A minibinder against the ATP synthase epsilon chain

The target sequence came from the ATP synthase epsilon chain of Alkaliphilus: MASKFHLQVIAPDKILLDEEVEKVIVRSTSGDIAILHDHIPMVAPLSIGQMTIINDGNKREAAVASGFVHIDLEKTVIMADAAEWPEEIDVDRAKQAKARAEDRLKNNYEKMDRIRAEIALHKALNRINVVEKKK

The starting design was a helical minibinder of 66 residues: MTIEELFKLIREHLKNGSDPFLVQFYEFLERFVKRARENGESQDEETEEIIRELLDELAEAVEKRQ

Co-folded model of the target and the binder:
Amino acid sequence: MASKFHLQVIAPDKILLDEEVEKVIVRSTSGDIAILHDHIPMVAPLSIGQMTIINDGNKREAAVASGFVHIDLEKTVIMADAAEWPEEIDVDRAKQAKARAEDRLKNNYEKMDRIRAEIALHKALNRINVVEKKK
Amino acid sequence: MTIEELFKLIREHLKNGSDPFLVQFYEFLERFVKRARENGESQDEETEEIIRELLDELAEAVEKRQ
């Protein structure tokens, strides 16, 4: 019998998950954080990456954009600018977003525009990787 | 307290000399709620309740440092 904690994963447009889970792994700006029921309280910024949820012997993965995680003894809240299950990702749209970002990087010399294009590319690659890793 | 009243209270306490991380987190929460409301989803109330609980904790932390 594995211990569980309450996990809420929210984005501005939806609540992705609101369940008791055994473990969640998220990408922070300083590396991955593995959260279980006994994790110490903290707040950390999130970077674009994969979120892994382990519950009842099952593993689920989602694409998570930047955000914050708030860890407390009994409840963890992940707040992301975007959060999507593989089934919610339109991979063709993500590939088009990748191509647009690559074109912006190829043809744009302005520093801020390049930074925005790199972020867009990273978001698109993350979404594609989550879908293709799943199957 | 309403979520707006919590934001106002926290903003008043996060002025000069505040921890940059707390300022960053507060500004993230403010933008997050604004974006959630722009979507007009029926889940707005549930999301705001989650955020209200976090704002209550932040408000207590900010007030105790005063």

The site lay mostly on the target's strands, where I10, I15, V43, F68, V77 and M79 offered a nonpolar surface. Its loops contributed P12 and the acidic D13, D72 and D81. The binder met this surface with its second and third helices.

All structures and outcomes described here were computed with a structural model and remain plausible but unverified predictions. Each candidate was made from the best design so far, the parent, and compared with it.

Predicted binding after the first swap, T47→F, was about unchanged. In the binder's third helix, threonine had only grazed the target's I10 and I15, whereas phenylalanine rested against both. Binder N39, however, lost its hydrogen bond to the backbone of target P12, which may have offset the gain. The starting design remained the parent.

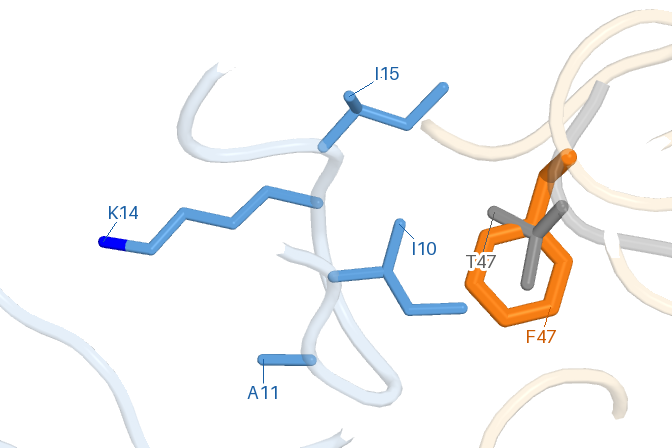
T47→F beside target I10, A11, K14 and I15, with the old side chain gray, the new one orange and the target's residues blue. Dashes in these pictures mark polar contacts in a single prediction; the discussion ignores those that don't recur across predictions.

The A36→T variant was a keeper, predicted to bind better, and became the parent. In the second helix, alanine had sat against target P12, which threonine only brushed, so the contacts did not explain the improvement.

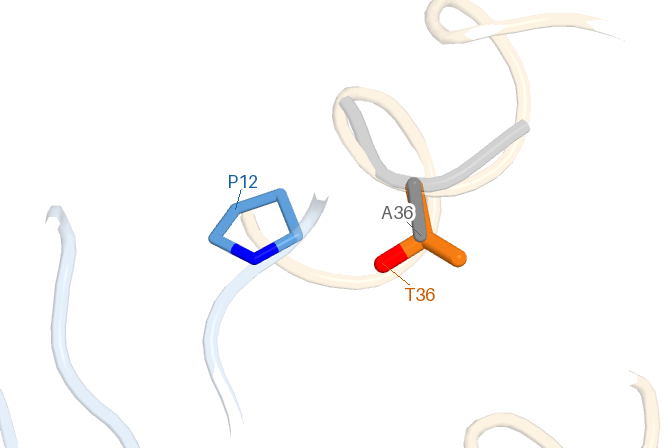
A36→T beside target P12.

The F32→K mutant was classed, by prediction, as strongly affinity-reducing and was discarded. From the second helix, phenylalanine had covered the target's I10, A11, P12 and M79. With lysine, the binder could not be placed reliably. A flexible, charged side chain was probably a poor substitute for a ring on this nonpolar patch.

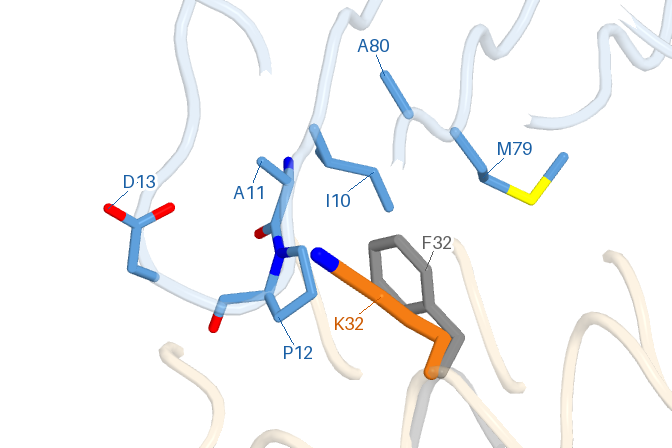
F32→K laid onto the parent's pose, among target I10, A11, P12, D13, M79 and A80.

Q24→E, within the binder's second helix, had a neutral influence on modelled binding and was not kept. Both side chains lay against target F68, suggesting that this contact was indifferent to the added charge.

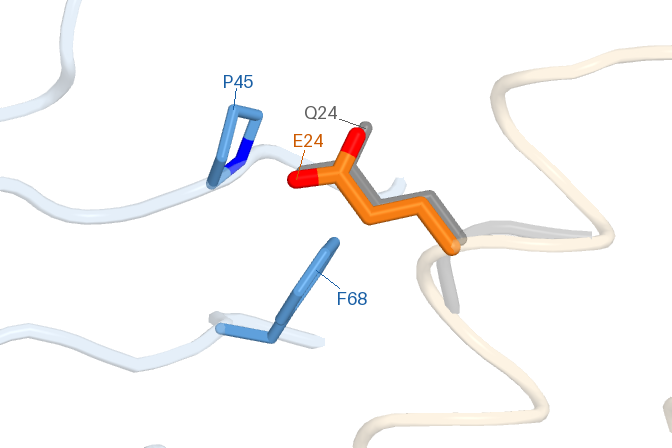
Q24→E near target P45 and F68.

After E46→R in the third helix, expected binding stayed much the same. Arginine preserved the contact with target I15 and removed a negative charge from beside target D18. That repulsion had apparently cost little, and the parent stood.

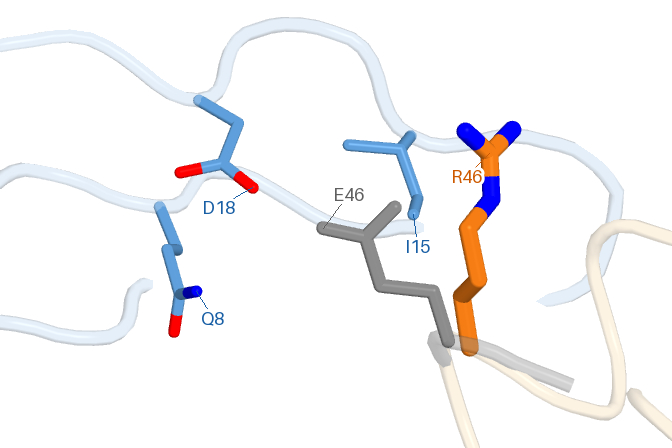
E46→R near target Q8, I15 and D18.

The candidate combining N39→Y, I50→Y and I51→L brought neither predicted gain nor loss and was set aside. Binder Y39 touched target P12 and D13 but lacked asparagine's hydrogen bond to the P12 backbone. Binder Y50 kept target V77 while exchanging Q8 and I10 for a hydrogen bond to H70, and binder L51 left target I10 and only skimmed M79. Elsewhere, binder R31 gained a salt bridge to target D81 and binder Q43 bonded to the target backbone, while some packing was lost. These changes may have cancelled out.

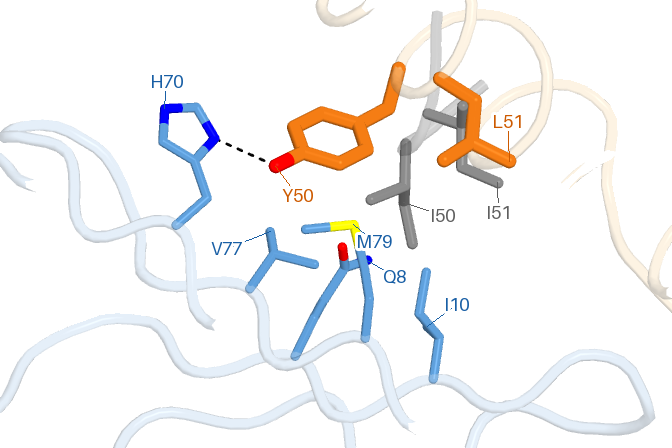
I50→Y and I51→L among target Q8, I10, H70, V77 and M79.

The R35→K mutant was computed to be affinity-neutral and was not adopted. In the second helix, lysine retained arginine's contact with target P12 and its salt bridge to D81, but lost the hydrogen bond to the D81 backbone. That bond therefore seemed dispensable.

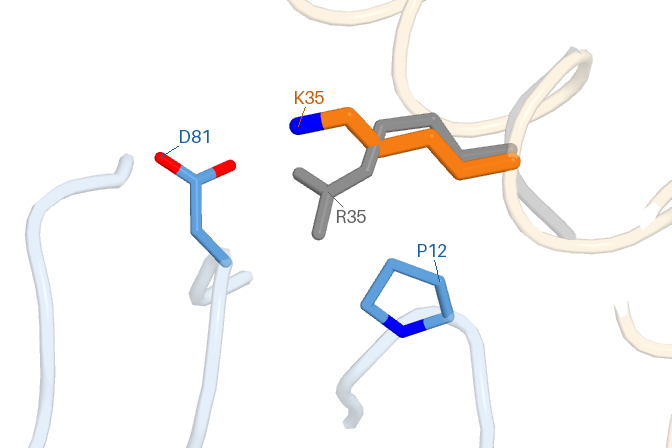
R35→K beside target P12 and D81.

L29→P, within the second helix, strongly disfavored binding in the model and was rejected. Leucine had made only glancing contact with target M79, and proline made no consistent contact. The pose shifted: binder F21 left target V43, P45 and F68, while binder F28 reached target A80 and D81. Proline lacks the backbone hydrogen that helical bonding needs, so it probably distorted the helix presenting these rings.

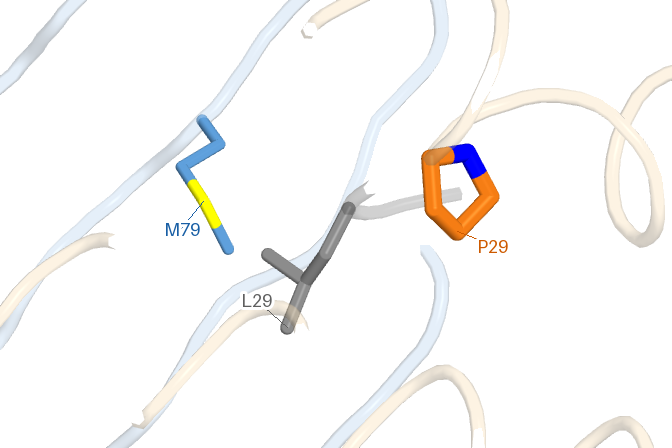
L29→P near target M79.

Modelled binding after E57→D was essentially unchanged, and the parent was retained. Glutamate in the third helix had formed a hydrogen bond to target H70 while lying near the acidic D72. The shorter aspartate hardly reached H70, perhaps shedding an attraction and a repulsion together.

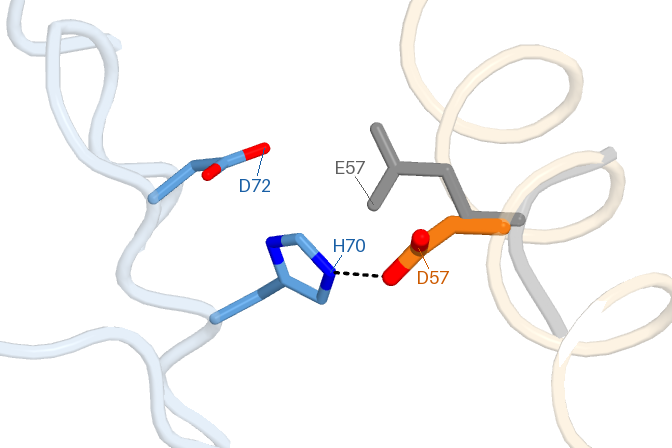
E57→D near target H70 and D72.

The E41→T variant was predicted to bind better and was kept as the new parent. This binder loop position had held no lasting contact with the target. Threonine lightly touched target D13, and binder Q43 gained a hydrogen bond to the backbone of target I15. Removing a negative charge near D13 may have helped the loop settle.

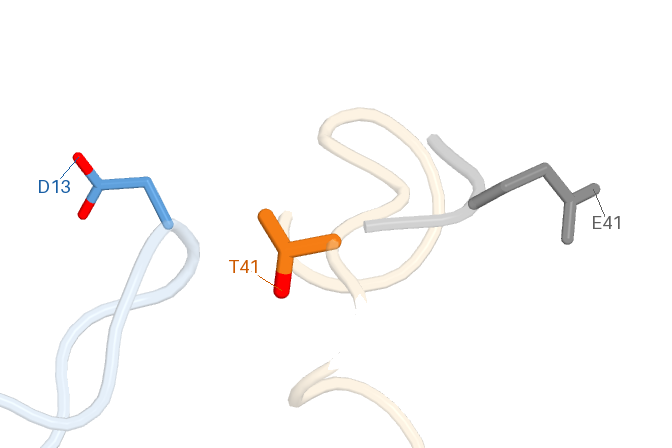
E41→T near target D13, with the earlier binder laid onto the candidate's pose.

The mutant carrying F21→L, T47→I and L54→V was classed as affinity-enhancing in the prediction, and all three swaps went forward. Binder L21 kept target P45 but gave up V43 and F68. Binder I47 settled against target K14 and I15, replacing threonine's faint contacts, and binder V54 met target H70, V77 and M79 as leucine had. Binder T36 also gained packing and a backbone hydrogen bond at target P12. Fuller contact at position 47 was a possible contributor, but phenylalanine there had brought no gain, and no single swap could be credited.

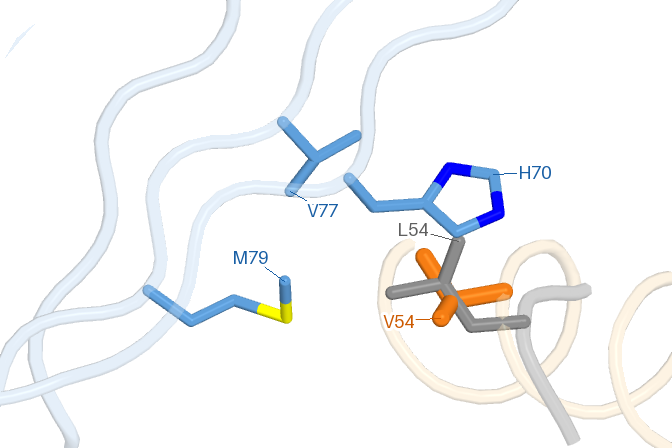
L54→V among target H70, V77 and M79.

N39→A, within the second helix, had a neutral influence on predicted binding and was not kept. In this parent, asparagine simply leaned on target D13, and alanine did the same, so the amide appeared to add little.

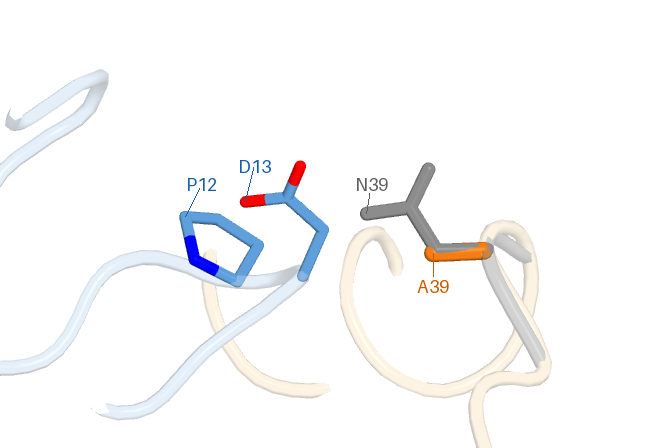
N39→A beside target P12 and D13.

After F7→L, E27→N and E57→A together, computed binding was about the same, leaving the parent in place. Binder positions 7 and 27, in the first and second helices, had no persistent target contact before or after. Alanine at 57 lost both the hydrogen bond to target H70 and the like charge near D72. Binder L21 and Q24 gained contact with target F68, while binder T36 and I51 lost their hold on target P12 and I10, respectively, in what may have been an even trade.

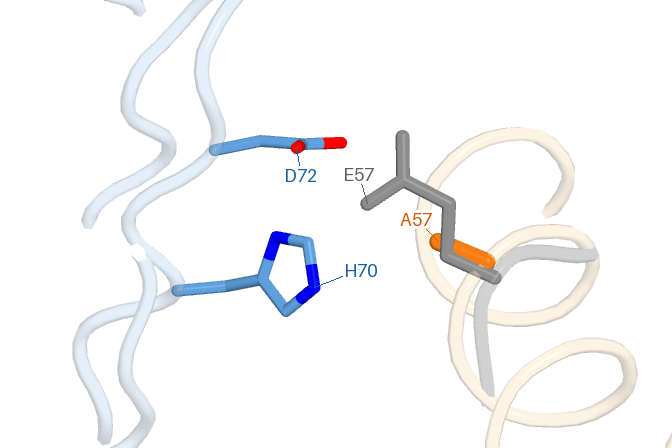
E57→A near target H70 and D72.

The variant with Q24→S, F25→L and E57→A showed no predicted gain or loss and was passed over. Serine, like glutamine, only grazed target F68. In the second helix, leucine at 25 held target V43 and F68 but lacked the ring's reach to H70 and M79, and alanine at 57 again gave up the bond to H70. Binder F28 gained contact with target A80, possibly a partial compensation.

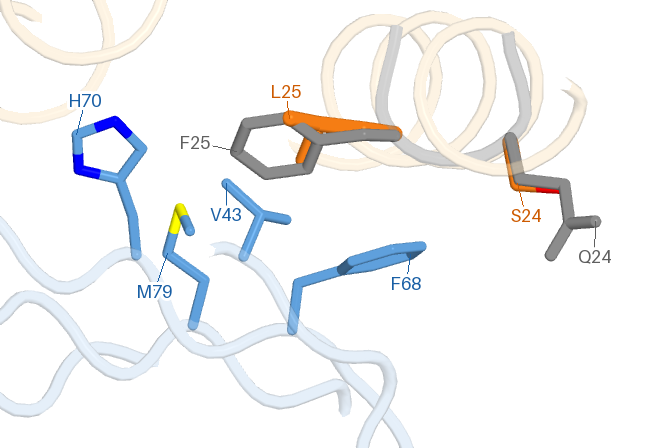
F25→L and Q24→S among target V43, F68, H70 and M79.

The R52→G mutant was affinity-neutral in the model and was not carried forward. Neither residue at this third-helix position engaged the target steadily, though binder L21 gained contact with target F68. Glycine tends to loosen helices, but no penalty was evident here.

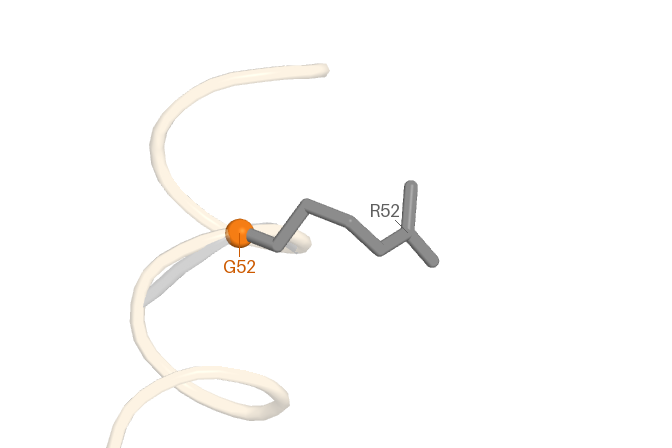
R52→G, with no target residue close enough to be drawn.

E57→M, within the binding face, was expected neither to favor nor to disfavor binding, and the parent stood. Methionine lay against target H70 and D72 without glutamate's hydrogen bond or its charge. As with aspartate, the bond seemed to be worth little on balance.

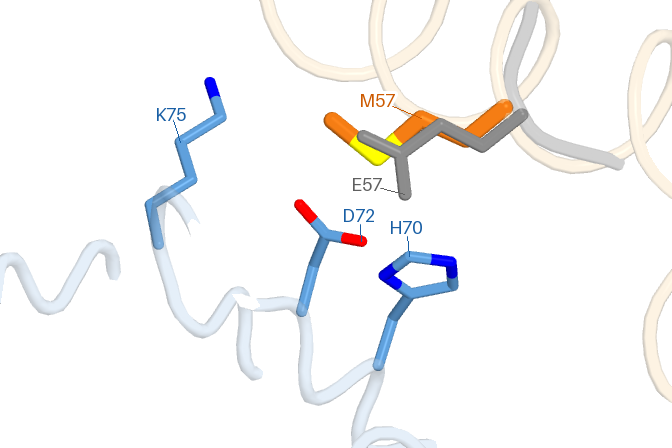
E57→M near target H70, D72 and K75.

Predicted binding after K8→E, F25→L and E57→A was effectively unchanged, and none was retained. Binder position 8, in the first helix, had no regular target contact with either charge. Leucine at 25 again lost target H70 and M79, and alanine at 57 only brushed target H70 and D72. Binder L21 picked up target V43 and F68, which may have made up some of the difference.

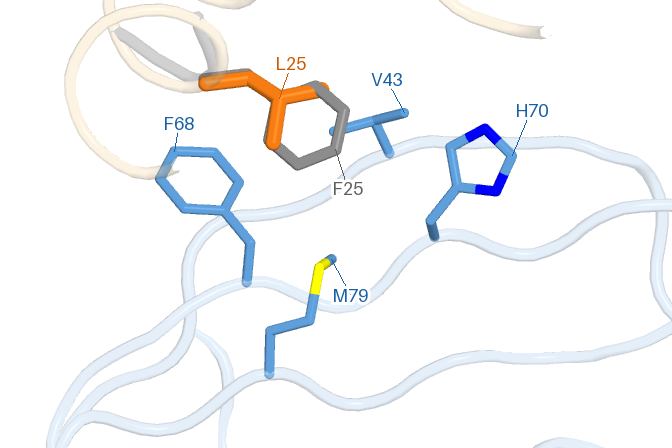
F25→L among target V43, F68, H70 and M79.

The variant with F25→L alone gave no computed gain and no loss, and was not adopted. Leucine kept target V43 and F68 while losing H70 and M79, and binder L21 gained target F68. Isolated in this way, the swap suggested that a smaller nonpolar side chain was sufficient here.

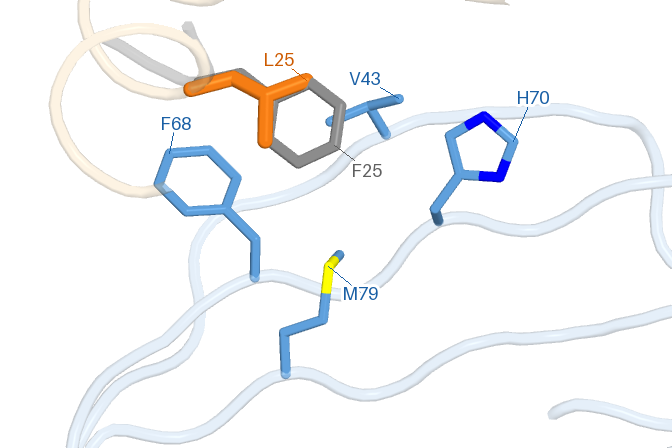
The single swap F25→L, with target V43, F68, H70 and M79.

The best design thus carried F21→L, A36→T, E41→T, T47→I and L54→V. It was predicted to bind far better than the starting design, and its interface was modelled with confidence.

Its sequence was: MTIEELFKLIREHLKNGSDPLLVQFYEFLERFVKRTRENGTSQDEEIEEIIREVLDELAEAVEKRQ

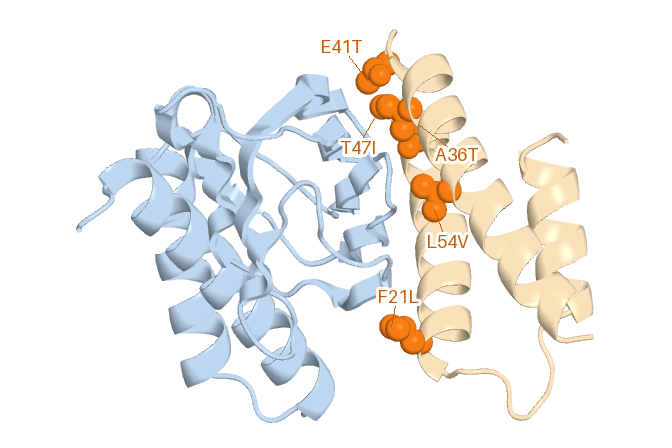
The whole final complex, with the target pale blue, the binder pale orange and the side chains that differ from the start as orange spheres.

For this target, the predictions favored a nonpolar face on two intact helices. Binder F32, over target I10, A11, P12 and M79, had the clearest claim to be an anchor. Binder F28 and a nonpolar residue at 25, either phenylalanine or leucine, covered target F68, with binder L21 on target P45. From the third helix, the aliphatic I47, I50, I51 and V54 lay across target I10, I15, V77 and M79.

Around that face, the predictions favored threonine at binder positions 36 and 41, beside target P12 and D13, and accepted either arginine or lysine at 35, opposite target D81. Binder positions 24, 39, 46 and 57 tolerated the swaps tried without rewarding them. The changes to avoid, according to the model, were a charged residue such as lysine in place of binder F32 and a proline in the middle of the second helix.